# Side-chain swaps in a minibinder against pesticin immunity protein

Target, the bacterial pesticin immunity protein: MGGGMISKLFCLALIFLSSSGLAEKNTYTAKDILQNLELNTFGNSLSHGIYGKQTTFKQTEFTNIKSNTKKHIALINKDNSWMISLKILGIKRDEYTVCFEDFSLIRPPTYVAIHPLLIKKVKSGNFIVVKEIKKSIPGCTVYYH

Starting minibinder, 63 residues: MKKKQTLIVRSPDLAVVIAIGLEYIRSYRPGFEPKDIDHPDLKVNLRRDKDGIYILKVEVLVN

The predicted pose of the binder on its target:
Amino acid sequence: MGGGMISKLFCLALIFLSSSGLAEKNTYTAKDILQNLELNTFGNSLSHGIYGKQTTFKQTEFTNIKSNTKKHIALINKDNSWMISLKILGIKRDEYTVCFEDFSLIRPPTYVAIHPLLIKKVKSGNFIVVKEIKKSIPGCTVYYH
Amino acid sequence: MKKKQTLIVRSPDLAVVIAIGLEYIRSYRPGFEPKDIDHPDLKVNLRRDKDGIYILKVEVLVN
Repeated sequence: MGGGMISKLFCLALIFLSSSGLAEKNTYTAKDILQNLELNTFGNSLSHGIYGKQTTFKQTEFTNIKSNTKKHIALINKDNSWMISLKILGIKRDEYTVCFEDFSLIRPPTYVAIHPLLIKKVKSGNFIVVKEIKKSIPGCTVYYH
Repeated sequence: MKKKQTLIVRSPDLAVVIAIGLEYIRSYRPGFEPKDIDHPDLKVNLRRDKDGIYILKVEVLVN
């Protein structure tokens, strides 16, 4: 039995990552997470069929960086018609609670998706969506822009 | 000869979904209030899928 049973940890987690010399206990940036997030692990929070055979966002047309801080990344597609963004809300060991946004940039917009997700790093070095959180959480209740 | 403008919103947060839908309607119909929801130029459908996600579709007929 692995000691990391994900289903047992439902609380919003404030994780203190110790700086006391434990290697690799630091966190990945929002950009690291989003660019390496496996597309096929989303349930309902991502527009289907747009990405074809790509496996992560790094391999998509979302190459124009609009915002890039430690906790927030926003990427715009090649023709500036669409934005995706990810904001880190909380970290618990190797799991990240994030706010994911997927929306058209046309004004007024034609599509808006705002979804809190639980994301985990896997052995390949990629990240996967473990759970699409089914209720609102703090920090994922406003539409950016 | 009216044109149809459409918005789809997806979120597990109902308040977010409603707020975005209301903002969208008001971008075409300033002064819109919820009592006006049955206006013939407006079609609003709200559902919740099996995974708990609210999906709002708003259609506004505009000149």

The site centred on a target strand, Y111 to P116, along with the loop residues P108 to T110 and others between I133 and Y143. The binder's first strand paired with the target strand, I8 and R10 making backbone hydrogen bonds with target T110, V112 and I114. In the following loop, binder P12 rested against target P116, K134 and K135, and binder D13 against S136. The binder's first helix covered target T141, V112, Y143 and P108.

All structures and outcomes here were computed from predictions of the binding interface, and none was measured. Each variant was built on, and compared with, the best design up to that point, called the baseline.

## Variant 1: A to R at position 19, S to A at position 27

These helix swaps left the modelled interface about as good as before, and the baseline stood. Binder A19 had made no steady contact, whereas the much longer arginine reached the backbone of target T141 with a hydrogen bond. Position 27 lay against target P108 with or without its hydroxyl. The added bond brought no net gain in this pairing.

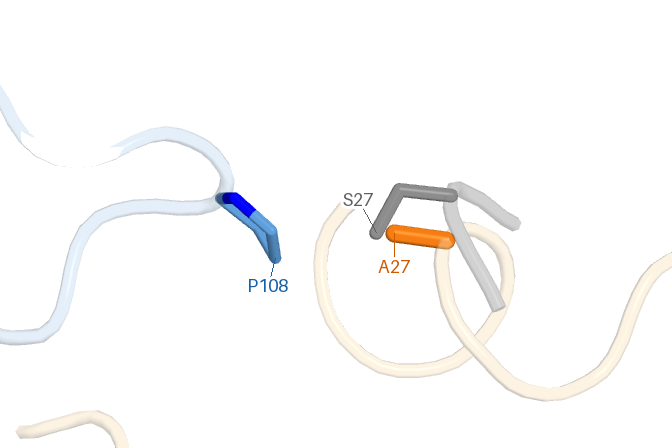
S to A at position 27 beside target P108, with the old side chain in gray, the new one in orange and the target in blue. Throughout, dashed lines are the polar contacts of just the one model drawn; a bond that most other predictions lack is treated as absent in the text.

## Variant 2: I to T at position 8, Y to F at position 24

Predicted affinity was essentially unchanged, and neither swap was adopted. Threonine, branched like isoleucine and well suited to a strand, kept the backbone bonds to target T110 and V112 and the contact with Y111. On the helix, phenylalanine met target P108 as tyrosine had, suggesting that the ring was enough for that contact.

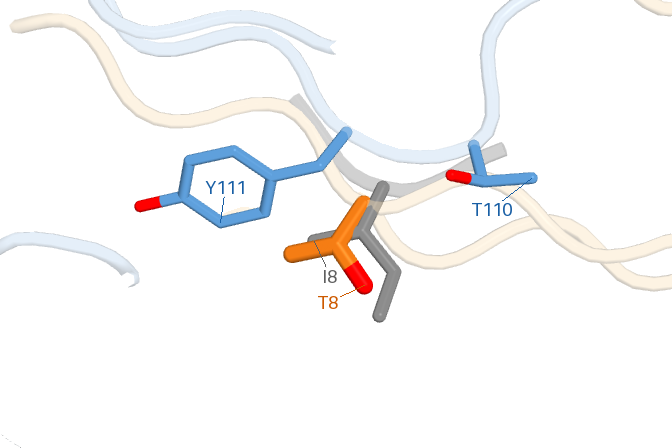
I to T at position 8, with target T110 and Y111.

## Variant 3: T to K at position 6, S to Q at position 11

The modelled interface deteriorated sharply, and both strand swaps were dropped. Binder T6 had only grazed target P109 and T110, while S11 had sat against target I114 and hydrogen-bonded to its backbone. The variant could not be placed reliably, so its contacts were unknown. Glutamine may have been too long for the serine's space, though the lysine could also have contributed.

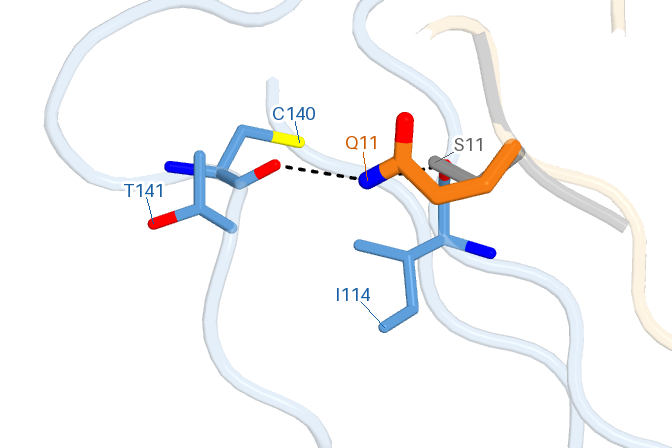
S to Q at position 11, with target I114, C140 and T141.

## Variant 4: A to R at position 19, Y to F at position 24

Together these swaps improved the modelled interface, and the variant became the baseline. Binder R19 again hydrogen-bonded to the backbone of target T141, where alanine had made no lasting contact, and F24 kept an aromatic ring against target P108. Each swap had already appeared in a neutral pair with the same contacts, so neither could take sole credit, and the contacts did not explain why this combination helped.

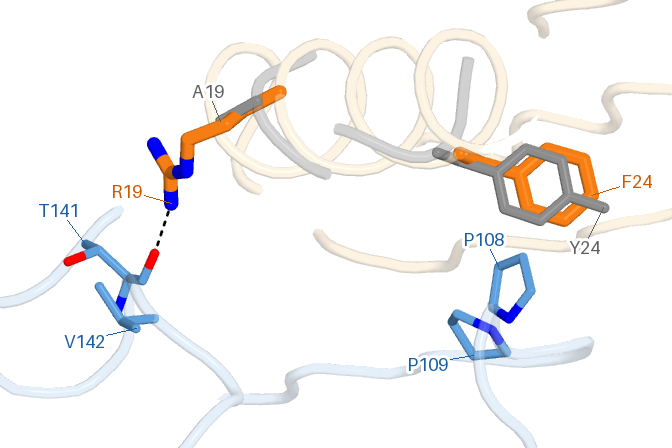
Y to F at position 24 and A to R at position 19, with target P108, P109, T141 and V142.

## Variant 5: P to D at position 12, R to H at position 19

This pair was expected to reduce affinity greatly and was set aside. Binder P12 had nestled against target P116 and K134, and R19 had bonded to target T141; without them, no trustworthy arrangement emerged. Aspartate replaced a rigid, nonpolar ring with a charge, and histidine lacked arginine's reach, so either could have been responsible.

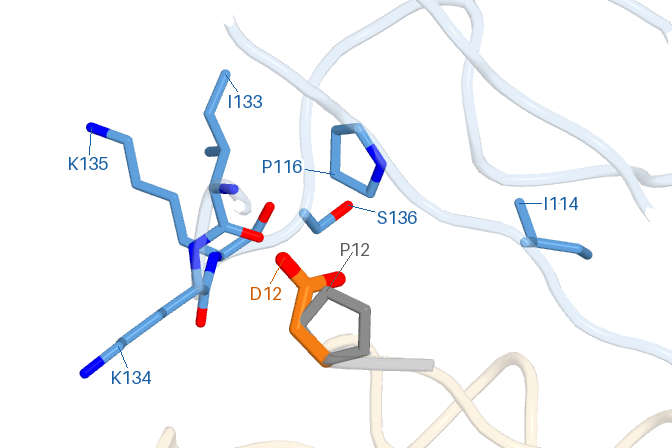
P to D at position 12, overlaid on the baseline pose near target P116, K134 and K135.

## Variant 6: I to T at position 8, K to R at position 43

The modelled interface neither improved nor deteriorated appreciably, leaving the baseline in place. Binder T8 reproduced isoleucine's backbone pairing and its contact with target Y111. Position 43, on the binder's second strand, stayed positively charged and had no consistent contact with the target in either form.

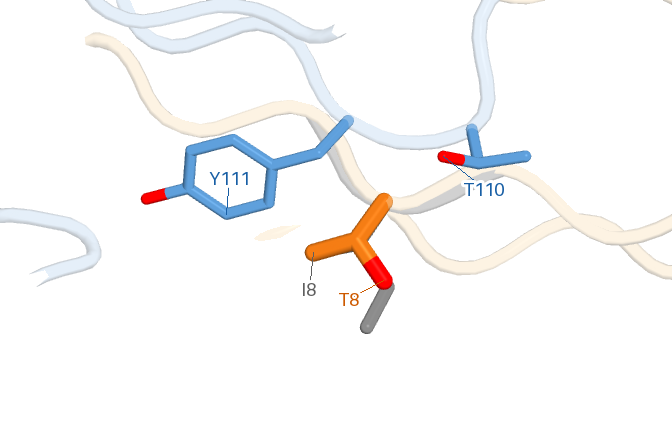
I to T at position 8, beside target T110 and Y111.

## Variant 7: V to L at position 9, V to H at position 16

A large deterioration of the modelled interface ruled out this pair. Binder V9, on the strand, had touched target V112, and V16, on the helix, had touched target T141. The variant's placement was uncertain. Both replacements were larger than valine, which suggested crowding where strand and helix met the target, without showing which swap mattered more.

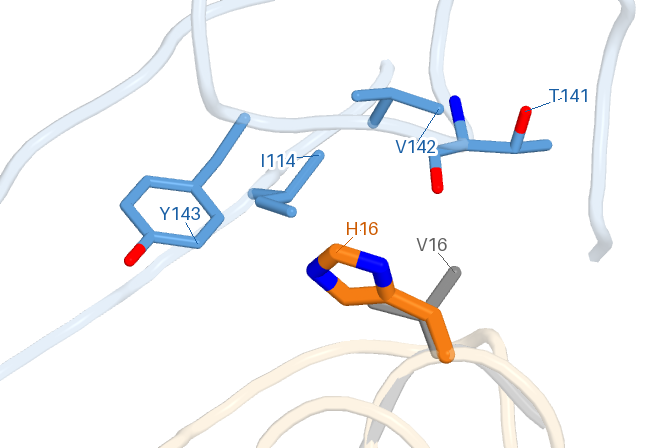
V to H at position 16, overlaid on the baseline pose near target I114, T141, V142 and Y143.

## Variant 8: L to M at position 7, R to K at position 10

Expected affinity stayed level, and the baseline was retained. Binder M7 kept leucine's contacts with target P109 and T110 but traded Y111 for V112. Binder K10, like arginine, lay along target Y111 and A113 and made backbone bonds with V112 and I114. Both strand positions appeared to accept a side chain of similar character.

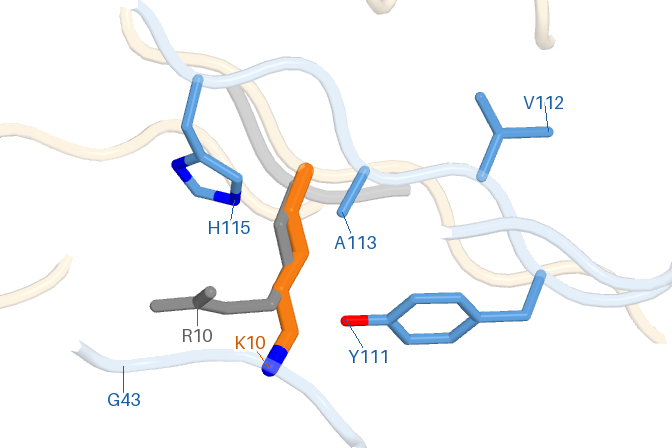
R to K at position 10, with target Y111, V112, A113 and H115.

## Variant 9: R to N at position 10, R to M at position 19

Replacing both arginines made the modelled interface much poorer, so they stayed. The prediction gave no dependable binding position. Asparagine lacked the long carbon stretch that arginine or lysine could lay against target Y111 and A113, and methionine's side chain could not donate a hydrogen bond to target T141. Either was a plausible cost.

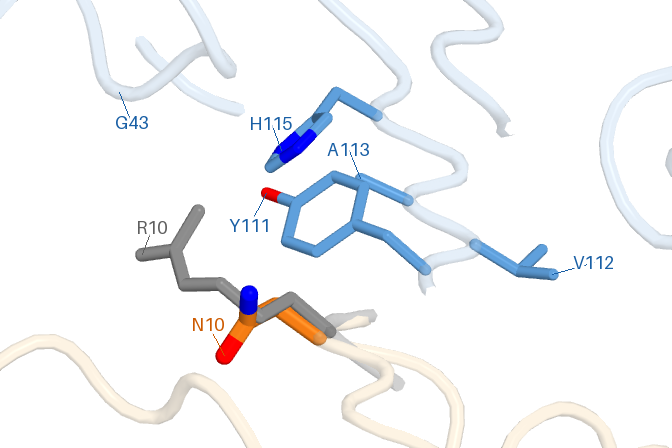
R to N at position 10, overlaid on the baseline pose near target Y111, A113 and H115.

## Variant 10: T to M at position 6, P to M at position 12

Predicted affinity fell steeply, and the methionines were discarded. Binder T6 had been at the fringe of target P109 and T110, whereas P12 had pressed against target P116 and K134. No reliable complex was available for comparison. Losing proline's hold on the loop shape seemed the likelier cause, although position 6 had also changed in variant 3.

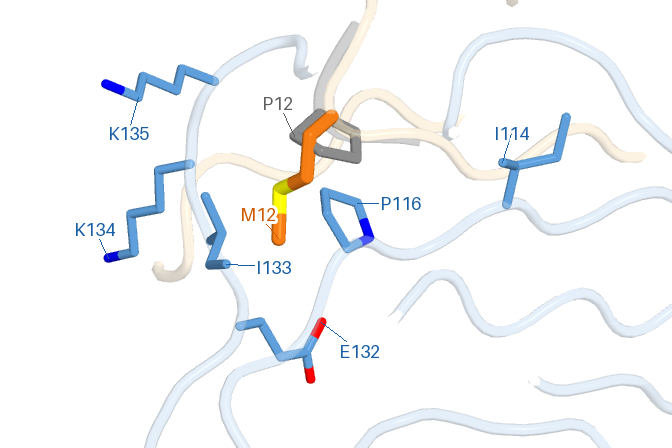
P to M at position 12, with target I114, P116 and E132 to K135.

## Variant 11: I to T at position 8, D to S at position 13

The modelled interface deteriorated, and the baseline held. Binder T8 preserved the strand contacts. In the loop, D13 had leaned on target S136 and hydrogen-bonded to it, while the shorter, uncharged serine scarcely reached it. Since T8 had appeared in neutral variants, the loss of aspartate was the more probable cause.

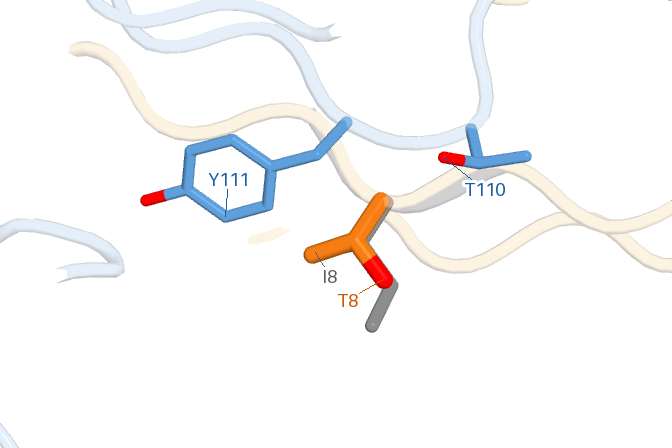
I to T at position 8, next to target T110 and Y111.

## Variant 12: V to Y at position 9, P to V at position 12

These swaps were expected to weaken binding severely and were not kept. The baseline had V9 against target V112 and P12 against target P116 and K134, but the variant found no convincing fit. Tyrosine may have overfilled position 9, and valine, though nonpolar, could not restrain the loop backbone as proline did.

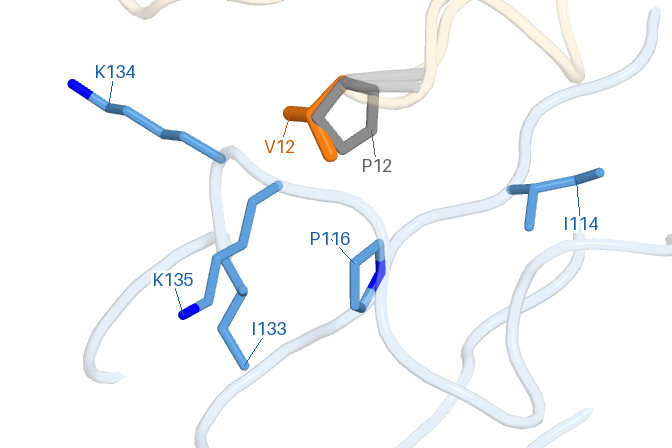
P to V at position 12, overlaid on the baseline pose near target I114, P116 and K134.

## Variant 13: V to A at position 16, S to A at position 27

With these alanines the modelled interface improved, and both joined R19 and F24 in a new baseline. Binder A16 only brushed target T141, where valine had made firm contact, and A27 stayed against target P108. Elsewhere, binder S11 regained close contact with target I114.

A smaller residue at position 16 may have let the neighbouring strand settle, and alanine generally favors a helix. The swap at position 27 had been part of a neutral pair in variant 1, which pointed toward position 16 without isolating it.

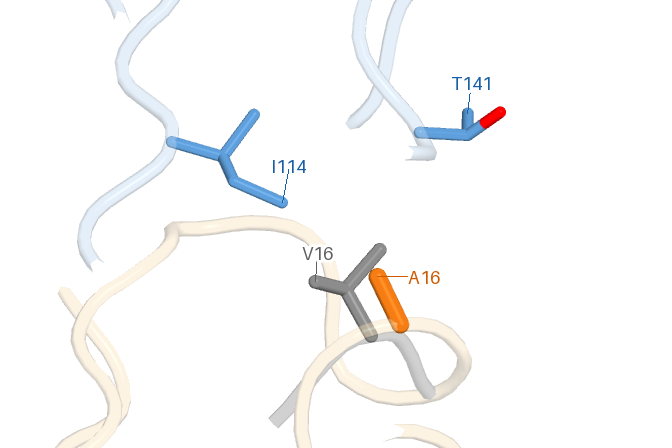
V to A at position 16, with target I114 and T141.

## Variant 14: S to D at position 11, D to R at position 13

The charge changes brought a steep drop in expected affinity and were rejected. Binder S11 had hydrogen-bonded to the backbone of target I114, and D13 to target S136; the new residues could not be located with confidence. Aspartate may have been costly to bury against the target strand, while arginine reversed the loop residue's charge and added bulk.

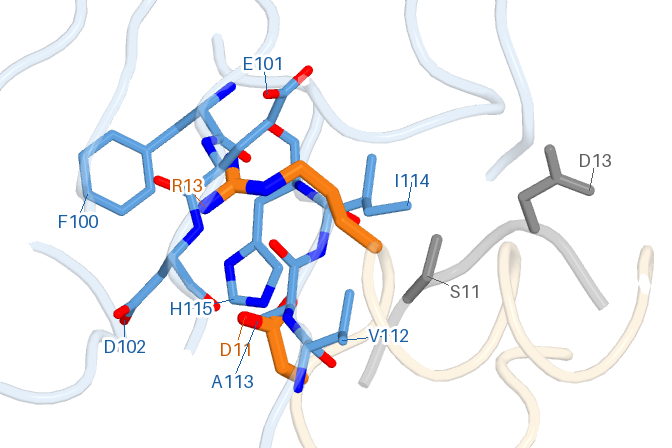
D to R at position 13 and S to D at position 11, overlaid on the baseline pose with target F100 to D102 and V112 to H115.

## Variant 15: S to L at position 11, Y to L at position 28

The modelled interface deteriorated greatly, leaving the baseline unchanged. No credible docking was obtained. Leucine at position 11 was bulkier than serine and had no hydroxyl to offer the backbone of target I114. At position 28 it removed an aromatic ring that had rested on target P108. Either loss might have unsettled the binder.

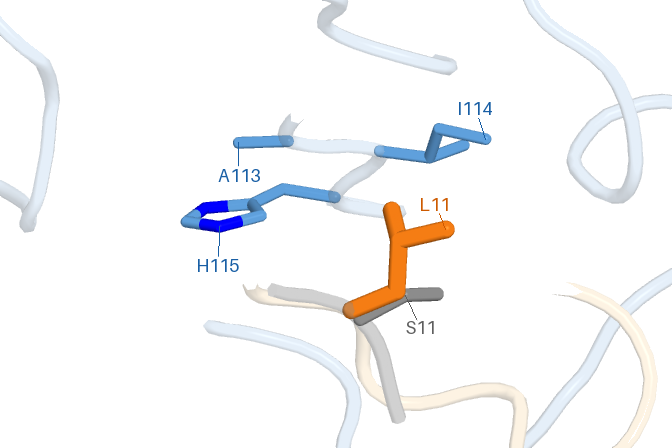
S to L at position 11, overlaid on the baseline pose near target A113, I114 and H115.

## Variant 16: D to S at position 13, D to K at position 51

These loop swaps were expected to reduce affinity and went no further. This time binder S13 kept both the contact and the hydrogen bond with target S136. Binder D51 had skimmed target K134, and lysine skimmed both K134 and E132. The contacts did not explain the decline, but both variants carrying S13 had lost ground, hinting that aspartate offered something beyond its hydrogen bond, perhaps its charge.

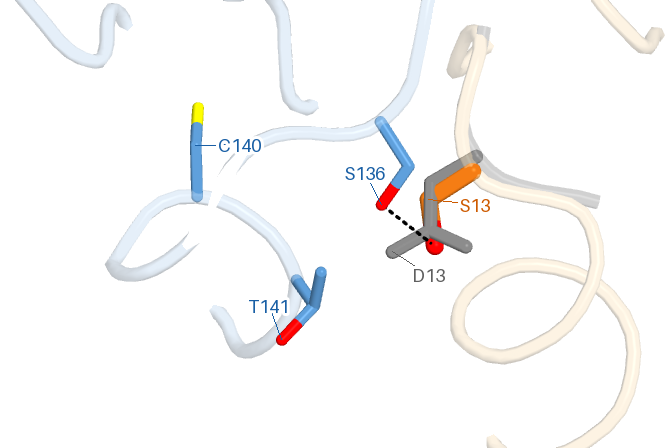
D to S at position 13, with target S136, C140 and T141.

## Variant 17: I to D at position 8, S to M at position 11

The result was a much worse modelled interface, and the pair was dropped. Binder D8 retained the backbone pairing and the contact with target Y111. Binder M11 still touched target I114 but lost the hydrogen bond to its backbone.

The disturbance spread: binder L7, P12 and D13 lost their packing against target Y111, K134 and S136 respectively, and binder D51 came near the likewise negative target E132. This fitted a need for a small hydrogen-bonding residue at position 11, though aspartate, a poor strand former, may have shared the blame.

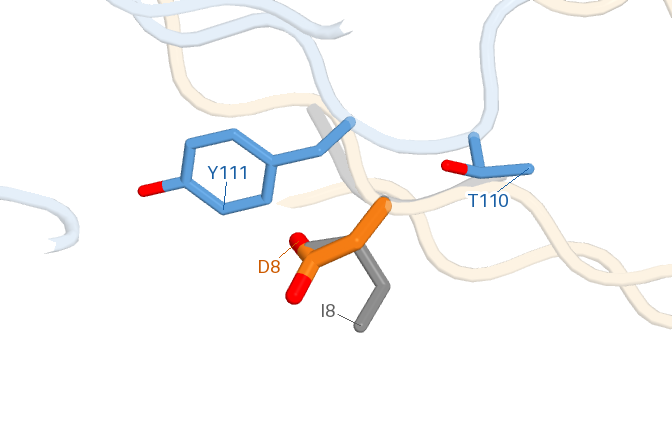
I to D at position 8, with target T110 and Y111.

## Variant 18: I to T at position 8, R to K at position 26

Predicted affinity hardly moved, and the baseline remained. Binder T8 once more paired with target T110 and V112 and lay against Y111. Position 26, on the helix, kept its positive charge and made no steady target contact as either residue.

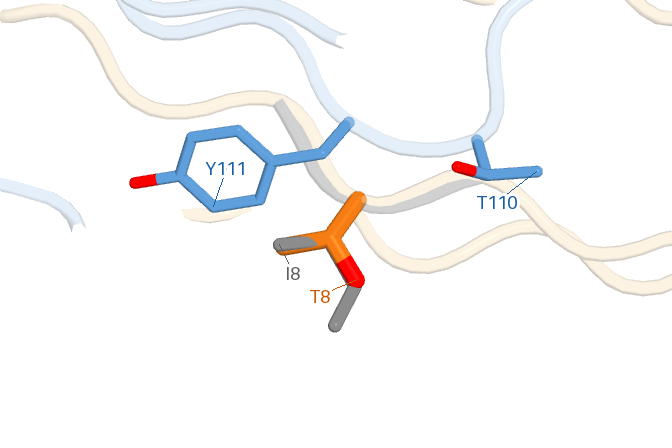
I to T at position 8, alongside target T110 and Y111.

## The final design

The best design overall was variant 13: MKKKQTLIVRSPDLAAVIRIGLEFIRAYRPGFEPKDIDHPDLKVNLRRDKDGIYILKVEVLVN

It carried V to A at position 16, A to R at position 19, Y to F at position 24 and S to A at position 27, all on the first helix. Its interface was predicted with confidence and was greatly improved over the starting model.

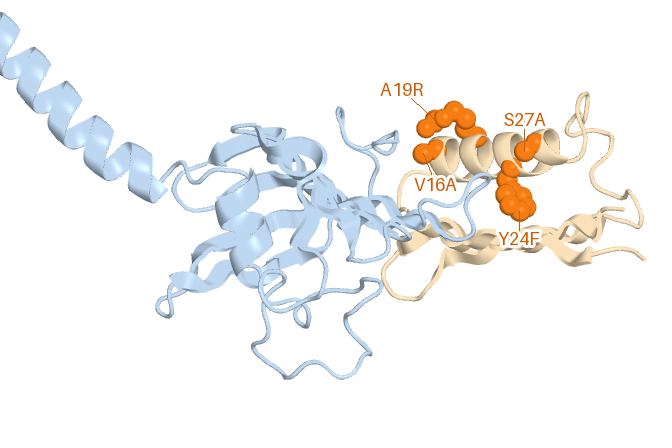
The whole final complex, with the target in pale blue, the binder in pale orange and the side chains that differ from the start as orange spheres.

## What the predictions favored

The predictions favored a binder strand paired with target T110 to I114. Position 7 accepted leucine or methionine, position 8 isoleucine or threonine, and position 10 a long, positive side chain, with the final R10 also hydrogen-bonding to target H115. The end of the strand and its loop appeared more demanding: a small hydrogen-bonding S11 at target I114, a rigid P12 at target P116 and K134, and an acidic D13 at target S136.

On the helix, the preferred combination was small alanines at positions 16 and 27, R19 reaching the backbone of target T141, and aromatic F24 and Y28 on target P108. Nonpolar I20, never varied, covered target V112 and Y143.

Because swaps always came in pairs, the rules for single positions remained inferences. With that caution, the predictions argued against enlarging positions 9 or 16, shortening position 10, exchanging R19 for histidine or methionine, and replacing S11, P12 or D13.